The binder covers a patch of helices and a neighbouring strand on its target, a DUF402 domain-containing protein from Actinomycetes. Leucine, isoleucine, valine and phenylalanine side chains make much of this surface nonpolar, with charged and polar groups set among them.

Target sequence: MHPPKHETFDLSARTNTDPKGIVRAVDEYVVRPWGLYVARPTPGRPQFHYLESWLLPSLGLRATVFHFNPGHERDQDYYLDVGEYTPGPDVWTSEDHYLDLVVRTGRDVVFADIDELLEATRHGLLAPGIAEQAVQRAVHAVDGLARNGYDLNAWLAGEGIQLVWR

Starting binder, a helical miniprotein of 83 residues: SHRGKADEIERDVGRRVERVRRSPSVPPAAAEKFARFMGAAVAQYRAGRVKQARLLLELLAVIYPDSPPKVRALRETLEEVLQ

The two are predicted to dock like this:
């Protein structure tokens, strides 16, 4: 088990520094009052070659569309990471809180990595109050998705958040 | 049937959550957080995702070690069912 992972998103440099400290080139950032869009290649990853994300501070979510390599396709439309996303004028930051959701549009949403959050909390790597917040953010998303036919874009449009994907 | 069991559990959870909401010793905001958390666990169980439901309940115990007795009793009952 690991401590919470951190990333930085340097808007002017067009870079994303990943949790291992590797600086990744970013093709596109789009800033909205409610979020940050990130589009970048993923060199060296066998499963996918590109990702697009929206960081959504008010919801504590990062919504990601992975562009899977042939033969690695997964039955998922969106991956939602729960965490703390902090806007800045030049740099945004993220802290991952272990808990994830896998969305299959029109079908369901499934919790992932509950055991990682449980272990991190038990071992004092994450404060119980932050773990509670992570669960509440995930449950809020599950409820919103369920009320909107498990369509992420439709749910968020009802929240005033217009996600655009390539 | 699993669906029949899930229906029974969901109704029992609903009644117990309502008792928590009416408890003068539980702040309303805390009651709603518990209700949403328990609802999520039941939803995972109903969908056949028993492992996820059980893990959510274990997590609840770690987050709220001093849960109100009615919430703890409900959690323990559901854990027993999910064995």
């Amino acid at each position: 088990m690991h401590p919470p992972k951190h990333e930085t998103f340097d808007l002017s440099a067009r870079t994303n520094t990943d949790p291992k400290g590797i600086v990744r080139a970013v093709d596109e950032y789009v800033v909205r009052p409610w979020g940050l869009y990130v589009a970048r290649p993923t060199p060296g990853r066998p499963q996918f070659h590109y990702l697009e994300s929206w960081l959504l501070p008010s919801l504590g979510l990062r919504a990601t569309v992975f562009h899977f390599n042939p033969g690695h396709e997964r039955d998922q439309d969106y991956y939602l990471d729960v965490g703390e996303y902090t806007p800045g004028p030049d740099v945004w930051t993220s802290e991952d809180h272990y808990l994830d959701l896998v969305v299959r549009t029109g079908r369901d949403v499934v919790f992932a990595d509950i055991d990682e959050l449980l272990e991190a909390t038990r071992h004092g790597l994450l404060a119980p109050g932050i773990a509670e917040q992570a669960v509440q953010r995930a449950v809020h998303a599950v409820d919103g998705l369920a009320r909107n036919g498990y369509d992420l874009n439709a749910w968020l449009a009802g929240e005033g958040i217009q996600l655009v994907w390539r | 049937s699993h669906r029949g069991k899930a229906d029974e559990i969901e109704r029992d959870v609903g009644r117990r959550v309502e008792r928590v909401r009416r408890s003068p010793s539980v702040p309303p905001a805390a009651a709603e957080k518990f209700a949403r958390f328990m609802g999520a666990a039941v939803a995972q169980y109903r969908a056949g995702r028993v492992k996820q439901a059980r893990l959510l309940l274990e997590l609840l115990a770690v987050i709220y070690p001093d849960s109100p007795p009615k919430v703890r009793a409900l959690r323990e009952t559901l854990e027993e069912v999910l064995q």

All structures and changes in binding described here are computed predictions, not experimental observations. Every residue numbered above 100 belongs to the target, and the others named belong to the binder.

Helix 3 of the binder lays L55, L56, L59, V62 and I63 across target residues that include I114, L117, L118 and A131, while E58 forms a salt bridge with R122. Helix 2 runs alongside, placing K33 against E132 and Q136, F37 against V135 and Q44 against F111. Each variant is made from, and compared with, the best design so far, called the parent sequence.

The first variant combines Q44E in helix 2 with L55H and L56I in helix 3, and predicted affinity falls. E44 and H55 keep the neighbours of the residues they replace, but isoleucine at 56, branched closer to the backbone than leucine, retains I114 and loses F111. In a binder loop, R49 gives up its salt bridge to D108. These losses may outweigh a new hydrogen bond from Q52 to the F111 backbone, and the parent sequence is kept.

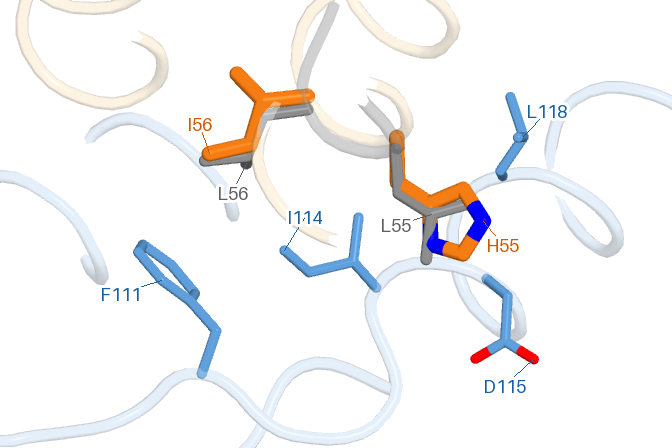
L55H and L56I beside target F111, I114, D115 and L118, with old side chains in gray, new ones in orange and target residues in blue. Here and below, any dashes link polar atoms that lie close in one sampled model; a bond that most other predictions lack is treated as absent in the text.

K33A with I63S is expected to hurt considerably. Alanine cannot reproduce the lysine's salt bridge with E132, and it only grazes Q136. Serine likewise makes scant contact where I63 rested against A131 and E132, and L55 loses D115. Both mutations strip away contacting atoms, so either could be responsible.

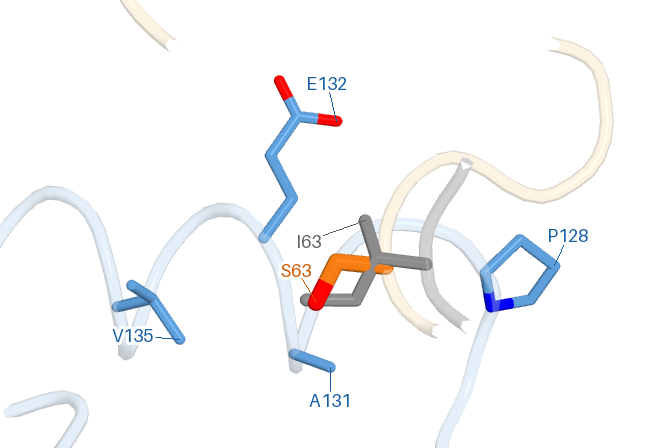
I63S near target P128, A131, E132 and V135.

With V13A in helix 1 and Q52D in helix 3, the modelled interaction gets stronger. Position 13 has no lasting contact with the target in either form, and D52 sits against I114 as the glutamine did. The salt bridges from K33 to E132 and from R49 to D108 disappear, as does the contact of L56 with F111, so the contacts do not explain the gain. Both mutations enter the parent sequence.

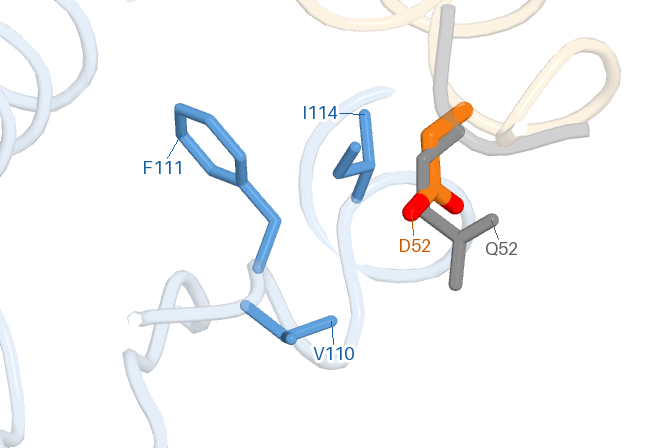
Q52D with target V110, F111 and I114.

Pairing L55Y with I63N has a strongly negative predicted effect. In the parent sequence, L55 meets I114 and D115, and I63 meets A131 and E132. The variant cannot be placed reliably on the target, so its contacts are unknown. A bulky ring at 55 may crowd the interface, or a polar amide at 63 may be costly to bury.

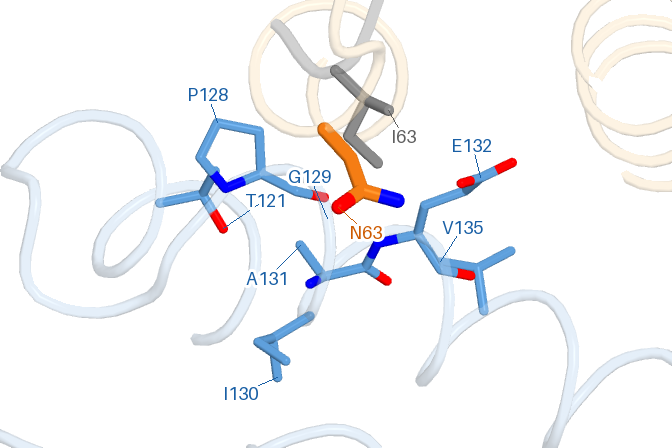
I63N, overlaid on the parent's pose, near target P128, A131, E132 and V135.

A variant carrying A40R, D52E and E58M is expected to be a much weaker binder. No dependable binding arrangement emerges. Uncharged methionine cannot maintain the salt bridge from position 58 to R122, arginine adds a long charged chain where A40 just brushed V139, and glutamate lengthens the side chain beside I114. Any of these could contribute.

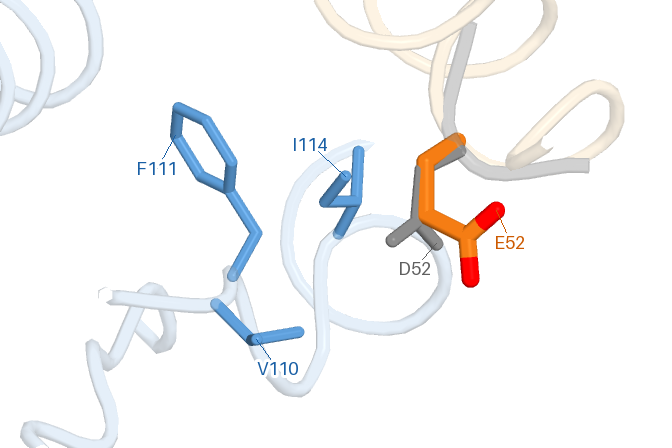
D52E, overlaid on the parent's pose, beside target V110, F111 and I114.

When R36Q accompanies L55I, predicted affinity falls sharply. R36 only skimmed Q136, V139 and H140, whereas Q36 hydrogen-bonds to H140, and I55 keeps the leucine's partners, I114 and D115. Elsewhere F37 gains V139, V62 gains L118 and K33 recovers its salt bridge to E132. However, K33 loses both its packing and its backbone hydrogen bond with Q136. That may matter, although the contacts alone hardly account for so large a drop.

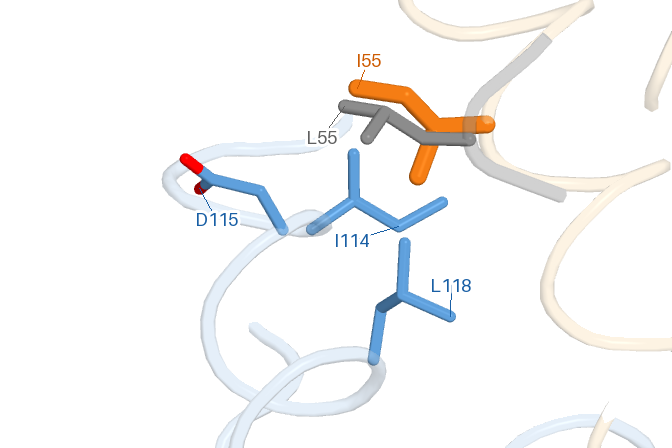
L55I next to target I114, D115 and L118.

K33H, R36K and L56T together make the modelled interaction far weaker. The binder's position on the target becomes uncertain. Histidine lacks the long, flexible chain that K33 lays along E132 and Q136, and threonine offers I114 less nonpolar surface than leucine while suiting a helix less well. R36K preserves the charge, but its effect cannot be separated from the others.

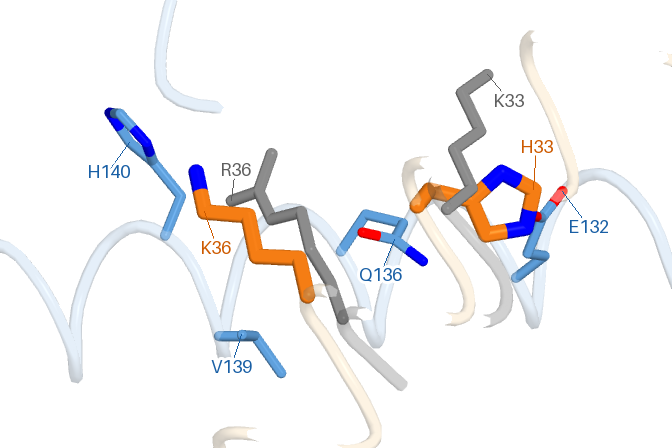
K33H and R36K, overlaid on the parent's pose, with target E132, Q136, V139 and H140.

The combination of R49F, L59S and Y64R is expected to hurt badly. It yields no trustworthy complex, leaving the old contacts as the only guide. L59 nestles against L117 and L118, where a small polar serine would probably leave a gap. The loop mutations also replace R49, which lies against V110, and Y64, which both touches and hydrogen-bonds to E132.

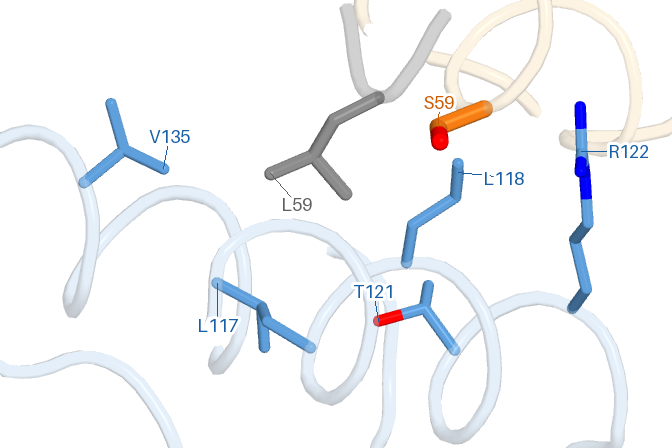
L59S, overlaid on the parent's pose, among target L117, L118, T121 and V135.

For D52E with L59F, the predicted effect is strongly negative. The model does not settle on a bound position. Phenylalanine is nonpolar like leucine, but its rigid ring may not fit beside L117 and L118. D52E, next to I114, also appeared in an earlier unfavourable variant, so the ring cannot take all the blame.

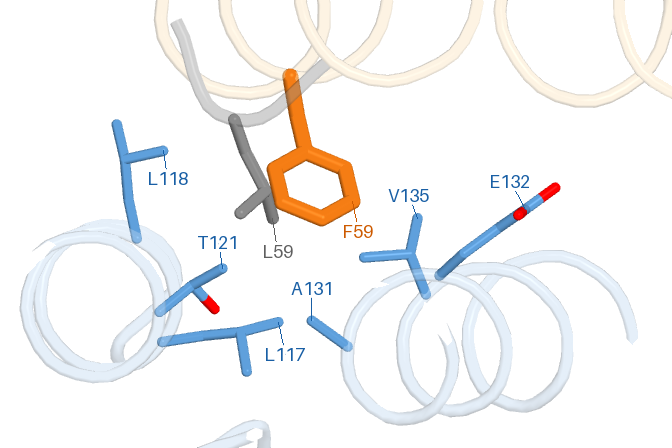
L59F surrounded by target L117, L118, T121, A131 and V135.

R16Y, Q44E and E79D are introduced together, and predicted affinity rises. Positions 16 and 79, in helices 1 and 4, make no persistent target contact before or after, and E44 lies against F111 just as Q44 did. The contacts offer no clear reason for the improvement. Q44E was also part of the first variant, which shows why a group's outcome cannot be assigned to one member. All three mutations join the parent sequence.

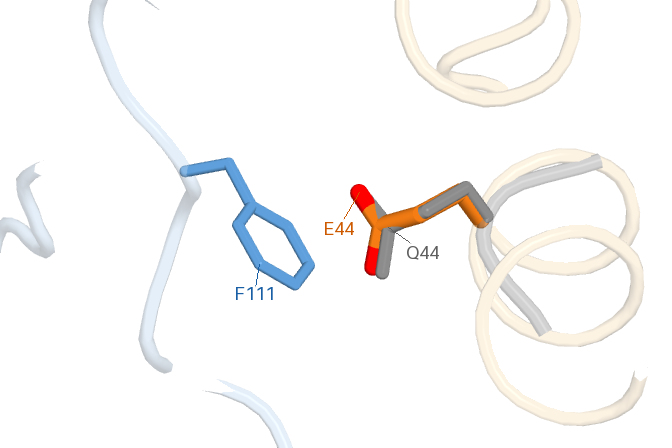
Q44E against target F111.

Adding F37L, E44P and V62I gives what is expected to be a far weaker binder. Proline loses the contact with F111 and, lacking a backbone amide hydrogen, may distort helix 2. L37 keeps V135 and reaches Q136, while I62 keeps R122 but leaves T121. A hydrogen bond that R36 makes to Q136 in the current parent sequence is also lost, along with the packing of Y64 against E132.

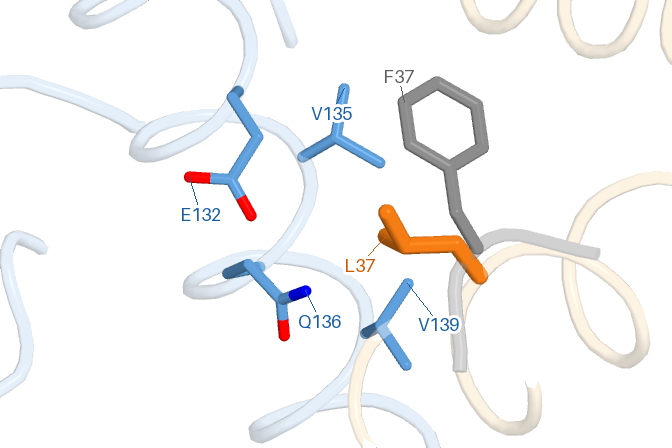
F37L facing target E132, V135, Q136 and V139.

With K33R, E58P and Y64F, predicted affinity falls steeply. There is no reliable model of the bound variant, but the chemistry suggests causes. Proline removes the glutamate that lay against L118 and paired with R122, and it may bend helix 3. Phenylalanine lacks the tyrosine hydroxyl available to bond with E132, and arginine puts a broader charged group near E132 and Q136.

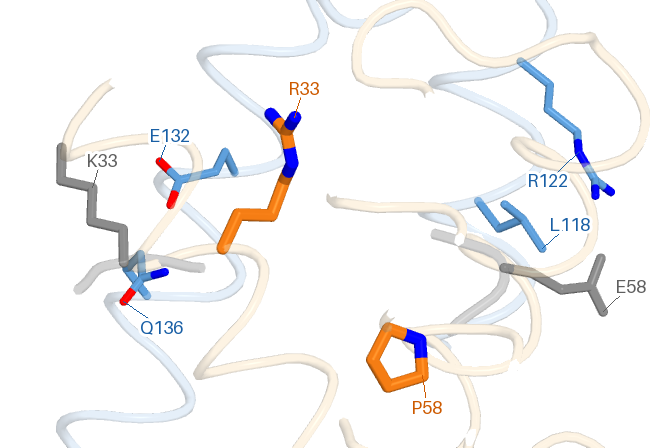
K33R and E58P, overlaid on the parent's pose, with target L118, R122, E132 and Q136.

K33T, I63L and Y64H leave the modelled interaction much weaker. T33 touches and hydrogen-bonds to Q136 but no longer reaches E132, and H64 bonds to E132 without the tyrosine's packing. L63 keeps A131 and E132 and adds P128, while V62 trades T121 for L118 and R36 loses its bond to Q136. Thinner coverage of E132 is a plausible cause.

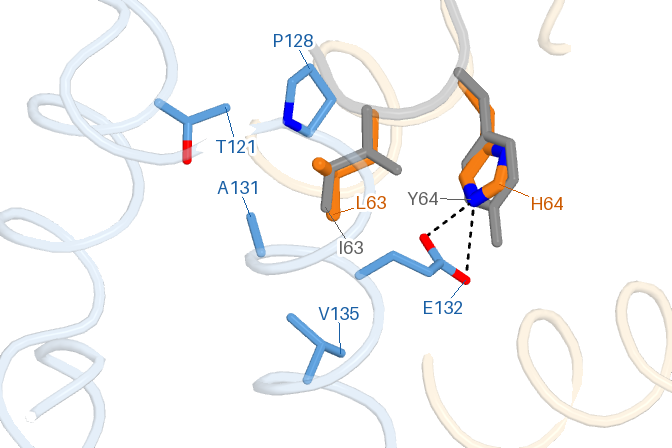
I63L and Y64H near target P128, A131, E132 and V135.

L55N with L59M is expected to hurt. Methionine preserves the contacts with L117 and L118, whereas asparagine keeps I114 but loses D115. A polar amide is probably a poorer partner for I114, and the more flexible methionine may carry its own cost. The parent sequence retains both leucines.

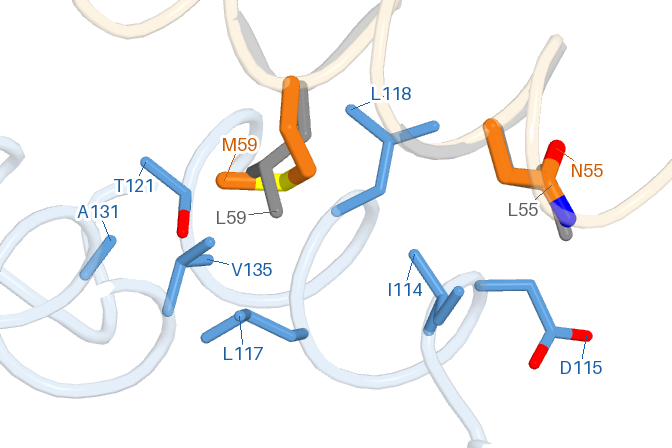
L55N and L59M along target I114, D115, L117 and L118.

For A61I in helix 3 with K70R and L74A in helix 4, the predicted effect is positive. None of the old side chains engages the target steadily, and of the new ones only R70 brushes it, at E132. F37, however, now extends its contacts from V135 to E132, Q136 and V139, while K33 and R36 lose their hydrogen bonds to Q136. The mutations may act indirectly, by adjusting how helix 2 sits. All three are carried forward.

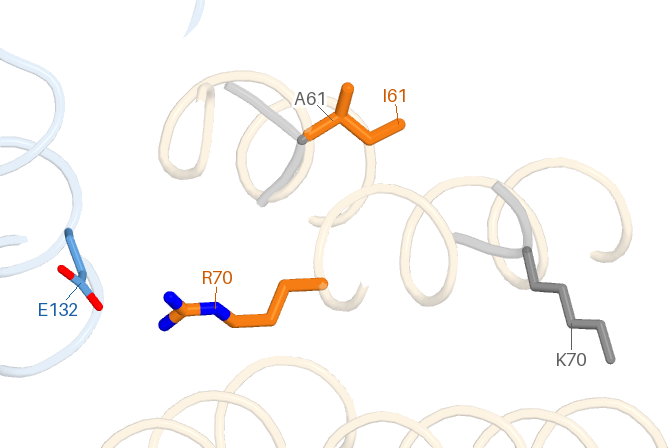
K70R and A61I with target E132, the previous binder overlaid on the new pose.

This variant is the best design overall, and it is expected to be a much stronger binder than the starting one. It carries V13A, R16Y, Q44E, Q52D, A61I, K70R, L74A and E79D, and its interface is predicted with confidence.

Final sequence: SHRGKADEIERDAGRYVERVRRSPSVPPAAAEKFARFMGAAVAEYRAGRVKDARLLLELLIVIYPDSPPRVRAARETLDEVLQ

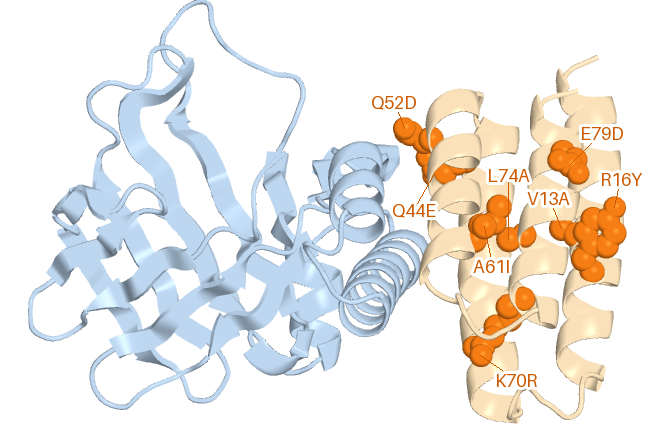
The whole final complex, with the target in pale blue, the binder in pale orange and side chains that differ from the start as orange spheres.

Against this target, the predictions favour an aliphatic face on helix 3: leucines at 55, 56 and 59 over F111, I114, L117 and L118, followed by valine at 62 and isoleucine at 63 towards T121 and A131. Helix 2 supports it with an aromatic F37 over V135 and V139 and a long K33 along E132 and Q136. Around these, the favoured design has E58 pairing with R122, Y64 hydrogen-bonding to E132, R49 against V110, and acidic residues at 44 and 52.

Every predicted gain leaves the central residues intact and includes mutations away from the interface, which makes the supporting positions the more promising place to explore. Because mutations always come in groups here, each individual preference remains an inference. With that caution, the predictions argue against small or polar replacements and bulky rings on the aliphatic face, against prolines in the contacting helices, and against giving up K33, E58 or Y64.